Nanobody edits against ammonia monooxygenase

The most distinctive residue of this site on ammonia monooxygenase was the serine that ends the target chain shown, where several residues of the starting nanobody made hydrogen bonds. All the structures and outcomes here were computed, and none was measured.

Target: MSGFVRLSPVLERSGDKIFFECPGCQMLHGINVESDAYPRWTWNGSVDRPTFQPSVLVRYPWRLLASGEREQVTCHSFVTDGRIQFLDDCTHALAGQTVDLPELES

Starting nanobody: EVQLVESGGGVVQPGRSLRLSCAASGFAFSSSAHHWVRQAPGKGLEWIGNIKSEGTIPYNPSLKSLVTISRDDSTNTLYLQMNSLRAEDTAIYYCARRLKADFDGGYWGKGTLVTVSS

A model of the two together, with the target as the first chain:
């Protein structure tokens, strides 16, 4: 299991990725900012008020419906200056909202 | 070393309730967020909910009426209360910490099996 290095109250690094907590998904999202893997994001280098470009799109199945099918989560956001702006195509309750990145739990 | 050990699983009749426990060690329990996740036989992982250090408890909307997450910081123990159990609640139940999206990483216990059968 890779170790985590806490960079700030809102960011940590593990391996080649930078992680932040998504308040919409309740899970960590990993951002590849290193040149030797794709997809790759640009990062303003700020650990306290990060900006990542382009948008962050995460999709995964998580909800079991009565039919036996699993509903897909879509979480689509921009992270700018330490805030996360959720686009309207998100399937969670924060769709269309902008909030501060939460502090990481230990 | 982070350790998470689930317990309380077993065979239970439909309509009954069951409380699962997760004993934790090796990290600052009271300042951590804790998750419950389950996996039904032959199915993918299903997130149940998260109890945050500040006290907020987000749940999977499909399960929020059936489950309650709580914790006891004095014993470093996480709980999952499940009510009105049905056959589809048969699963291995895991506690997890630092859960990554798509369930790709984090710290996981070994799980405890709950079988709901008449």
């Amino acid at each position: 299991m890779s170790g985590f290095v806490r960079l700030s109250p809102v960011l940590e690094r593990s391996g080649d990725k930078i992680f932040f907590e998504c308040p919409g998904c309740q899970m960590l999202h990993g951002i590849n900012v290193e040149s030797d893997a794709y997809p790759r994001w640009t990062w303003n280098g700020s650990v306290d008020r990060p900006t990542f470009q382009p948008s962050v799109l995460v999709r995964y199945p998580w909800r079991l419906l009565a039919s036996g099918e699993r509903e897909q989560v879509t979480c689509h956001s921009f992270v700018t200056d330490g805030r996360i702006q959720f686009l309207d195509d998100c399937t969670h309750a924060l769709a269309g909202q902008t909030v501060d990145l939460p502090e990481l739990e230990s | 070393e982070v350790q998470l050990v689930e317990s309380g699983g077993g065979v239970v009749q439909p309509g009954r309730s069951l409380r699962l426990s997760c004993a934790a060690s090796g990290f600052a329990f009271s300042s951590s967020a804790h998750h419950w996740v389950r996996q039904a036989p032959g199915k993918g992982l299903e997130w149940i909910g998260n109890i945050k250090s500040e006290g907020t408890i987000p749940y999977n909307p499909s399960l929020k009426s059936l489950v309650t997450i709580s914790r006891d910081d004095s014993t470093n123990t996480l709980y999952l209360q499940m009510n009105s159990l049905r056959a589809e609640d048969t699963a291995i139940y895991y506690c997890a910490r630092r859960l990554k999206a798509d369930f790709d990483g984090g710290y996981w216990g070994k799980g405890t099996l709950v079988t709901v059968s008449s």

Numbering runs sequentially along each chain, with no antibody scheme, and residues belong to the nanobody unless marked as the target's.

In the starting model, S31, S32 and R97 bonded to that serine, target S106, while A33 and S53 met the adjacent target E105. K52 formed a salt bridge with target E21, as did R98 with target E12. In CDR3, the backbone of L99 and A101 paired with a target strand at L28, and nearby side chains lay against target F4, F19, M27 and Y60. Each design below was compared with the baseline, meaning the best design up to that point.

Design 1. K to M at position 100 raised predicted affinity. This CDR3 side chain rested against target F4 and F19 both before and after the edit. Methionine is flexible like lysine but uncharged, which probably suited those aromatic rings better. R98 also gained contact with target L28, and A101 with target M27. M100 became part of the baseline.

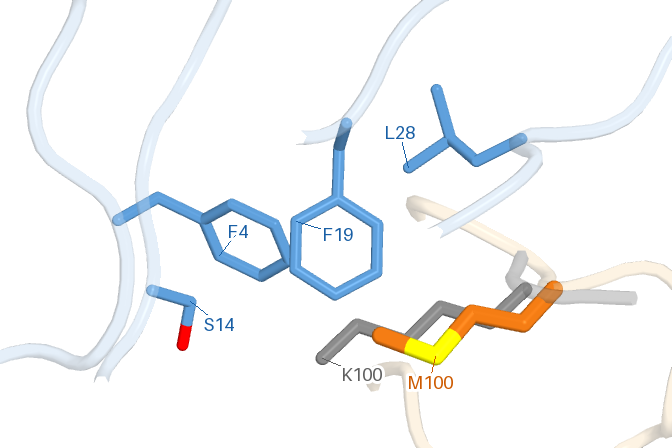
K to M at position 100, with the old side chain in gray, the new one in orange, and target F4, S14, F19 and L28 in blue. Only one of the repeated predictions is pictured each time, with dashes for its possible hydrogen bonds; the text goes by what most predictions agree on, which may be fewer bonds.

Design 2. With M to Y at position 100, the modelled interface deteriorated sharply. Methionine had lain against target F4 and F19, but the tyrosine variant could not be placed reliably on the target. An aromatic residue can look like a natural partner for phenylalanines, yet a broad, rigid ring may not have fitted where a flexible chain did. M100 stayed.

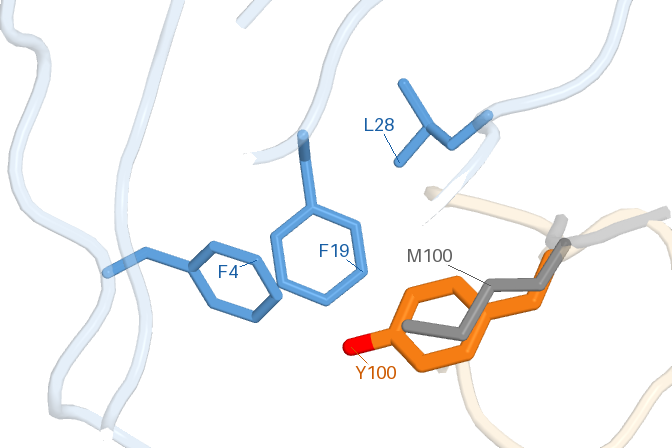
M to Y at position 100, beside target F4, F19 and L28.

Design 3. P to T at position 58 and D to N at position 102 together made the modelled interaction stronger. In CDR2, threonine kept proline's contact with target Q26. In CDR3, D102 had no consistent partner in the baseline, and asparagine only grazed target R59 and Y60. The A33 backbone gained a hydrogen bond to target E105, and the K52 salt bridge with target E21 reappeared, while the extra contacts from design 1 dropped away. The benefit may have been indirect, and neither edit can be credited alone. Both were carried forward.

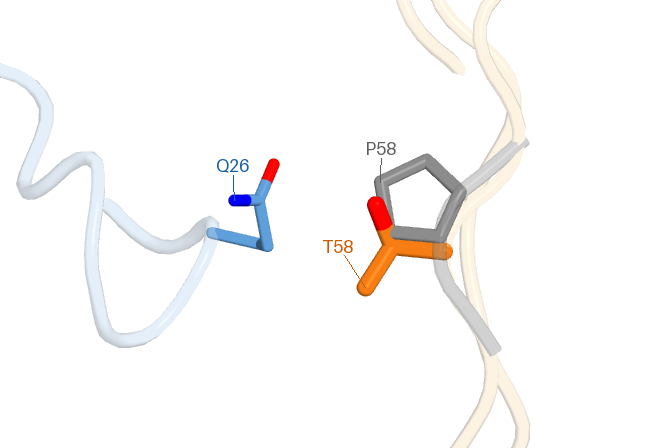
P to T at position 58, next to target Q26.

Design 4. Predicted affinity fell steeply after F to I at position 103. The CDR3 phenylalanine had sat against target M27 and Y60, whereas isoleucine hardly reached the tyrosine. The shorter, branched side chain probably could not span that hydrophobic patch. K52 also lost its salt bridge, and new contacts from N60 to target R63 and from Y107 to target S2 did not compensate. The baseline kept F103.

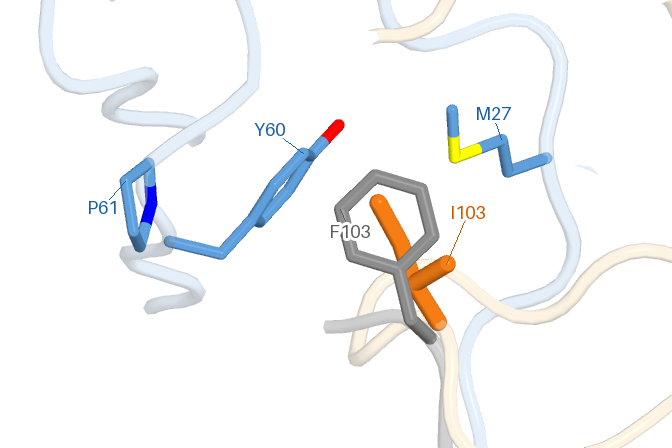
F to I at position 103, with target M27, Y60 and P61.

Design 5. Combining K to S at position 52 with M to F at position 100 made the modelled interaction much weaker. No dependable arrangement of the complex emerged. Serine lacks the reach and charge that let K52 pair with target E21, and phenylalanine may have crowded target F4 and F19, as suspected for tyrosine. Either edit could have been responsible, and neither was kept.

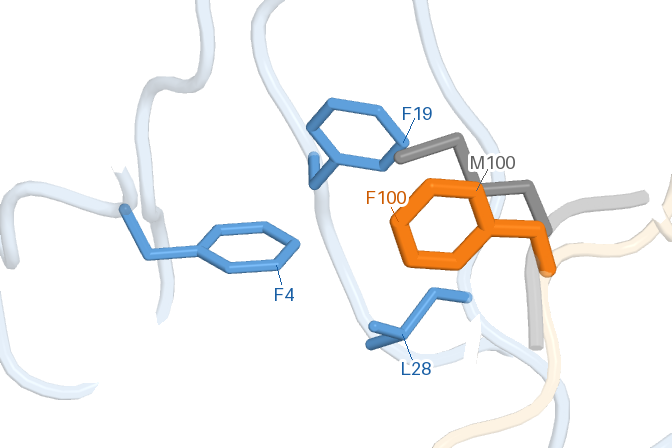
M to F at position 100, near target F4, F19 and L28.

Design 6. S to N at position 53 caused a large fall in predicted affinity. This CDR2 serine had hydrogen-bonded to target E105 through both backbone and side chain, but asparagine found no lasting contact. A33 also stopped packing against that glutamate, and S31 lost its backbone pairing with target S106. Even a modestly larger polar group seemed to unsettle the hold on the target's tail, so S53 remained.

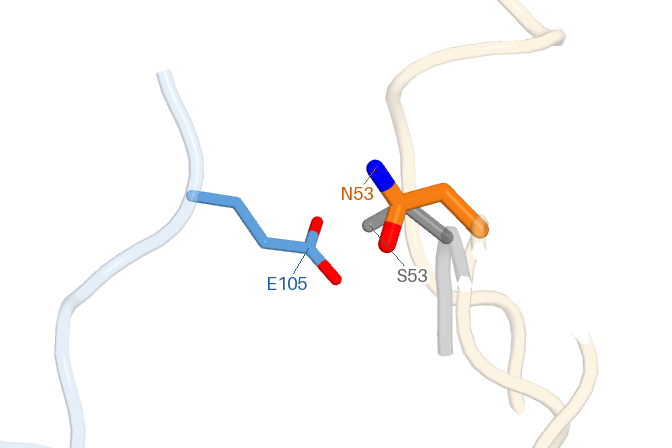
S to N at position 53, alongside target E105.

Design 7. After S to R at position 53, the modelled interface deteriorated badly. Arginine lay against target E105 but formed no salt bridge to replace serine's hydrogen bonds, and the same S31 and A33 contacts went as in design 6. New contacts from K43, E88 and R98 to target R70, L64 and L28, respectively, did not make up the loss. Close hydrogen-bond geometry apparently mattered more than opposite charge, and the edit was dropped.

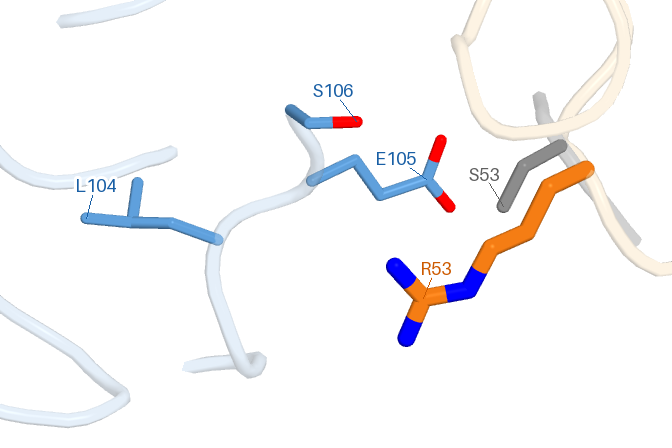
S to R at position 53, with target L104, E105 and S106.

Design 8. R to N at position 98 left the modelled interaction far weaker. In the baseline, this CDR3 arginine leaned on target F4 and formed a salt bridge with target E12, despite the positive target R6 nearby. The variant's placement was too uncertain to read contacts from. Short, neutral asparagine presumably supplied neither the packing nor the charge pairing. R98 was retained.

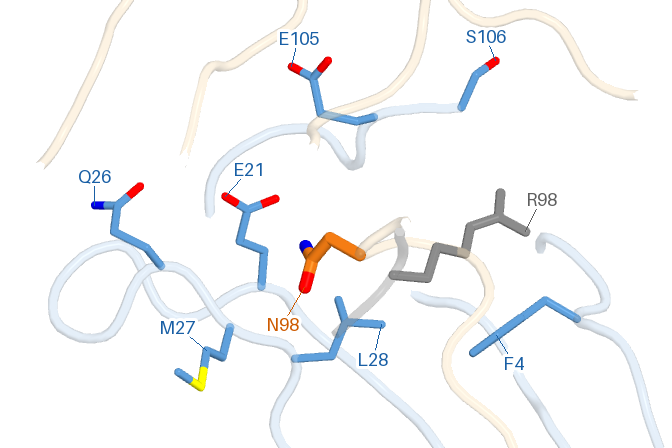
R to N at position 98, overlaid on the earlier design's pose, with target residues including F4, E21, M27, L28 and E105.

Design 9. With S to R at position 32 and A to G at position 33, predicted affinity fell a long way. In CDR1, arginine still touched target S106 but lost serine's hydrogen bond to its backbone. Glycine kept the backbone bond to target E105 without alanine's packing. S31 and R97 also lost their bonds to target S106, suggesting that the network around the chain end had been disturbed. Neither edit entered the baseline.

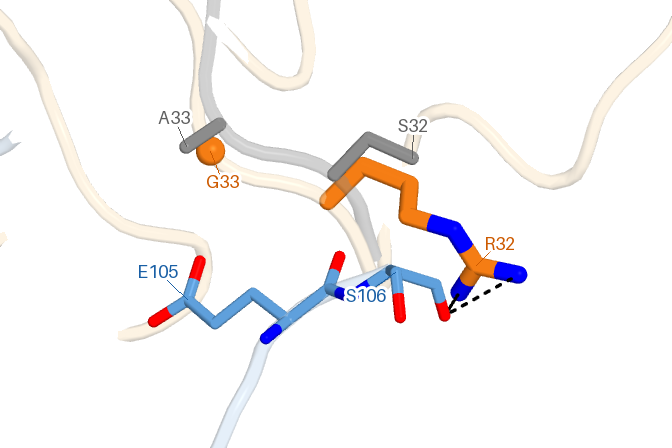
S to R at position 32 and A to G at position 33, beside target E105 and S106.

Design 10. S to G at position 32, paired with D to Y at position 104, made the modelled interface deteriorate severely. The nanobody had no reliable position on the target. Glycine removed the hydroxyl that had bonded to target S106, while tyrosine added bulk at a CDR3 position with no regular target partner. The lost bond is a plausible cause, but the effects could not be separated. The baseline was unchanged.

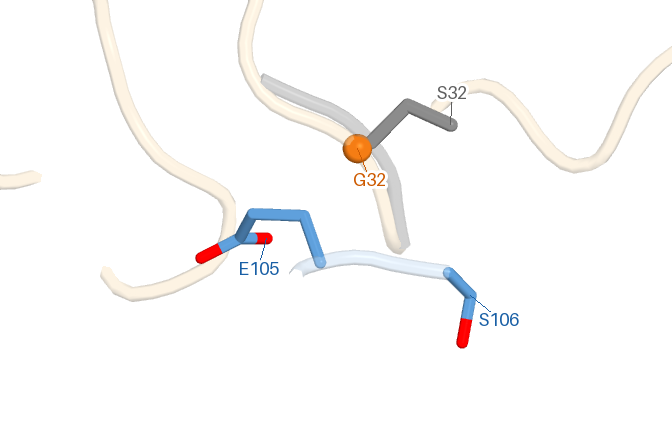
S to G at position 32, near target E105 and S106.

Design 11. Predicted affinity fell heavily with A to G at position 101. The backbone pairing between this CDR3 residue and target L28 survived, but the nanobody shifted on the target and K52 lost its salt bridge with target E21. Glycine allows more backbone freedom, so alanine's methyl group may have helped keep the loop seated. A101 stayed.

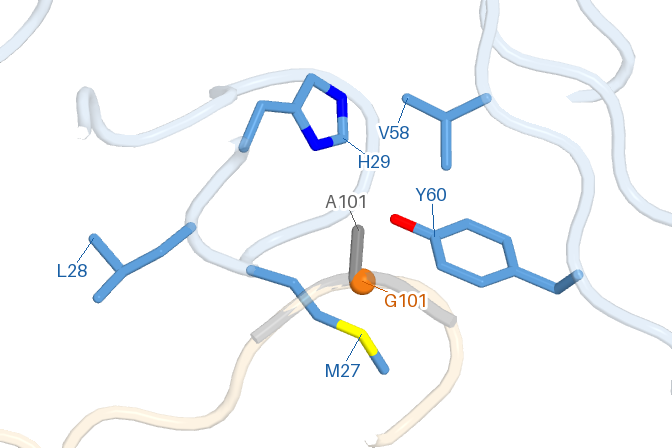
A to G at position 101, among target M27, L28, H29, V58 and Y60.

Design 12. K to Q at position 52 plus T to N at position 58 gave a much weaker modelled interaction. These CDR2 residues had provided the salt bridge to target E21 and packing against target Q26, and the variant yielded no trustworthy complex. As in design 5, losing the lysine's charge is a reasonable suspect, though a second edit again clouded the comparison. Both edits were discarded.

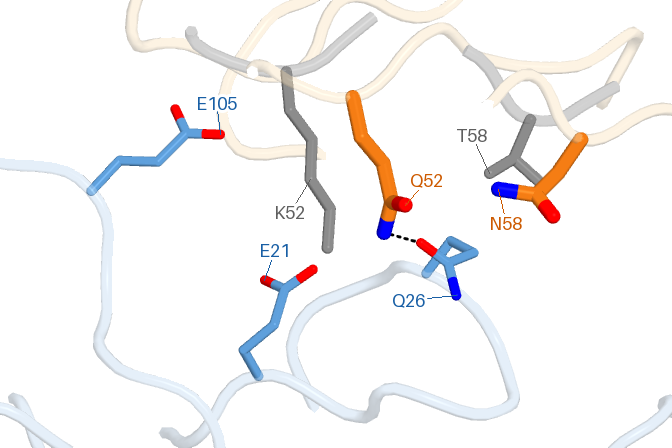
K to Q at position 52 and T to N at position 58, with target E21, Q26 and E105.

Design 13. A to G at position 33, on its own, lowered predicted affinity. The backbone hydrogen bond to target E105 persisted, but the methyl group's contact with that residue was gone, which probably explains the cost. The fall was smaller than in design 9, implying that R32 had done additional harm there. The baseline kept A33.

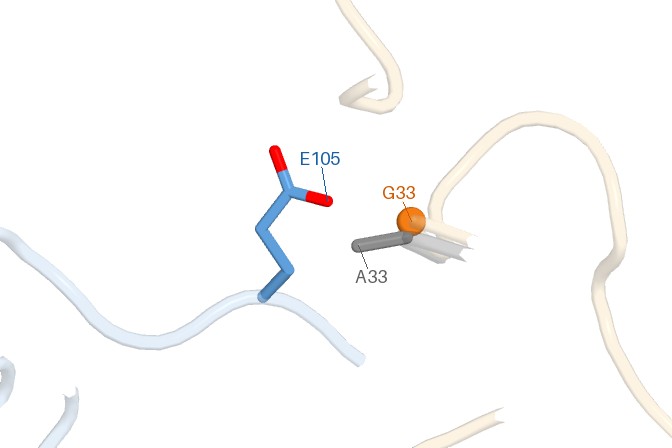
A to G at position 33, next to target E105.

Design 14. E to N at position 54 and T to S at position 58 left the modelled interaction essentially unchanged. In CDR2, asparagine removed a negative charge near target E105 without making a stable contact, and serine touched target Q26 as threonine had. Both edits may have been neutral, or a gain and a loss may have cancelled. Neither was carried forward.

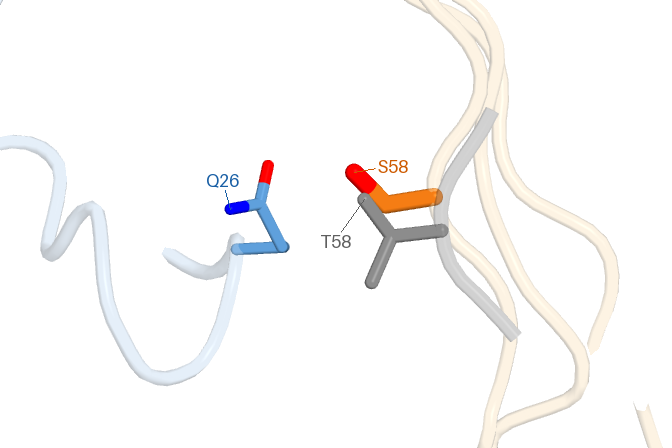
T to S at position 58, beside target Q26.

Design 15. Following A to Y at position 33, the modelled interface deteriorated greatly. Alanine had fitted against target E105 while bonding to it through the backbone, and the tyrosine variant could not be positioned with any certainty. Taken with the glycine result, this suggested a space that rewarded a methyl group but had no room for a ring. A33 remained.

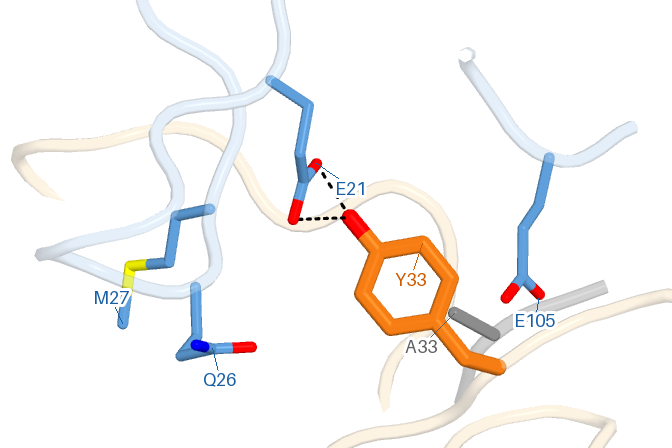
A to Y at position 33, with target E21, Q26, M27 and E105.

Design 16. S to Y at position 53 made predicted affinity fall sharply. Tyrosine lost serine's bonds to target E105 and found no regular partner, while S31 and S32 lost their bonds to target S106. Added packing from N50 to target Q26, and from R98 and M100 to target L28, did not offset this. Amide, cationic and aromatic replacements had all fared poorly, pointing to size as the likely shared problem. S53 was kept.

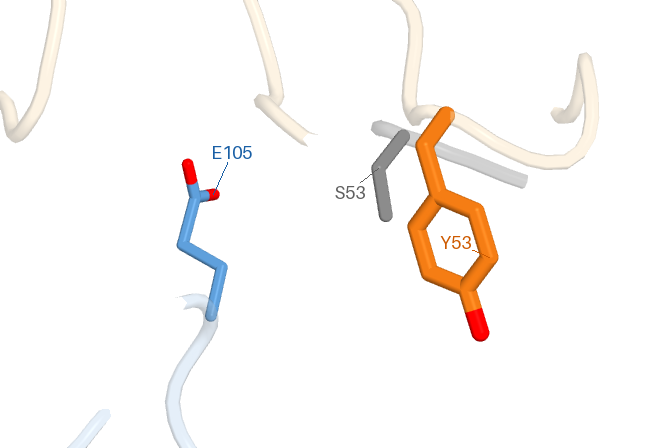
S to Y at position 53, near target E105.

Design 17. With E to S at position 54, the modelled interface improved. The CDR2 glutamate had sat close to the likewise negative target E105. Serine made no persistent contact itself, though A101 gained one with target H29. Relief of repulsion is a plausible contribution, but design 14 also removed this charge without a net gain, so serine's smaller size or that design's second edit may have mattered. S54 joined the baseline.

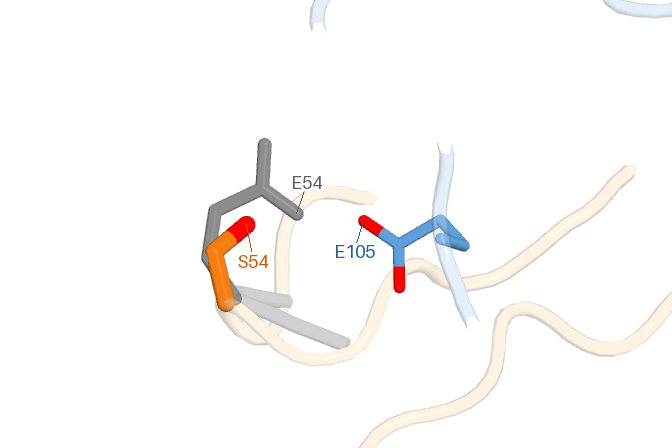
E to S at position 54, alongside target E105.

Design 17 was the best of the series, carrying E to S at position 54, P to T at position 58, K to M at position 100 and D to N at position 102. Its predicted affinity was far above that of the start, although the interface was modelled with only moderate confidence.

Final nanobody: EVQLVESGGGVVQPGRSLRLSCAASGFAFSSSAHHWVRQAPGKGLEWIGNIKSSGTITYNPSLKSLVTISRDDSTNTLYLQMNSLRAEDTAIYYCARRLMANFDGGYWGKGTLVTVSS

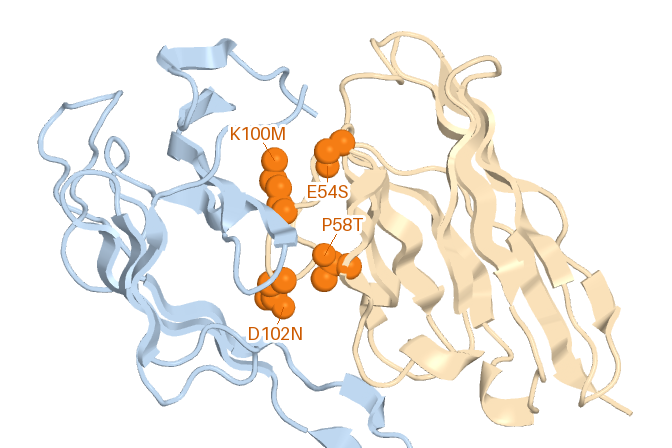
The whole final complex, with the target in pale blue, the nanobody in pale orange, and the side chains that differ from the start as orange spheres.

Against this target, the predictions favored small residues around its terminal E105 and S106: hydrogen-bonding serines at nanobody positions 31, 32 and 53 and alanine at 33, supported by R97. Along the target strand, they favored backbone pairing from L99 and A101 to target L28, a flexible, uncharged methionine at 100 against target F4 and F19, and a phenylalanine at 103 spanning target M27 and Y60. The best model also kept long, positive side chains at 98 and 52 for target E12 and E21, although K52 was never edited alone. Small, neutral residues suited positions 54 and 58.

The predictions argued against larger side chains at 53, arginine at 32, rings at 33 or 100, glycine at 33 or 101, and shorter side chains at 98 or 103. New contacts elsewhere did not compensate in any design that lost hydrogen bonds to the target's tail.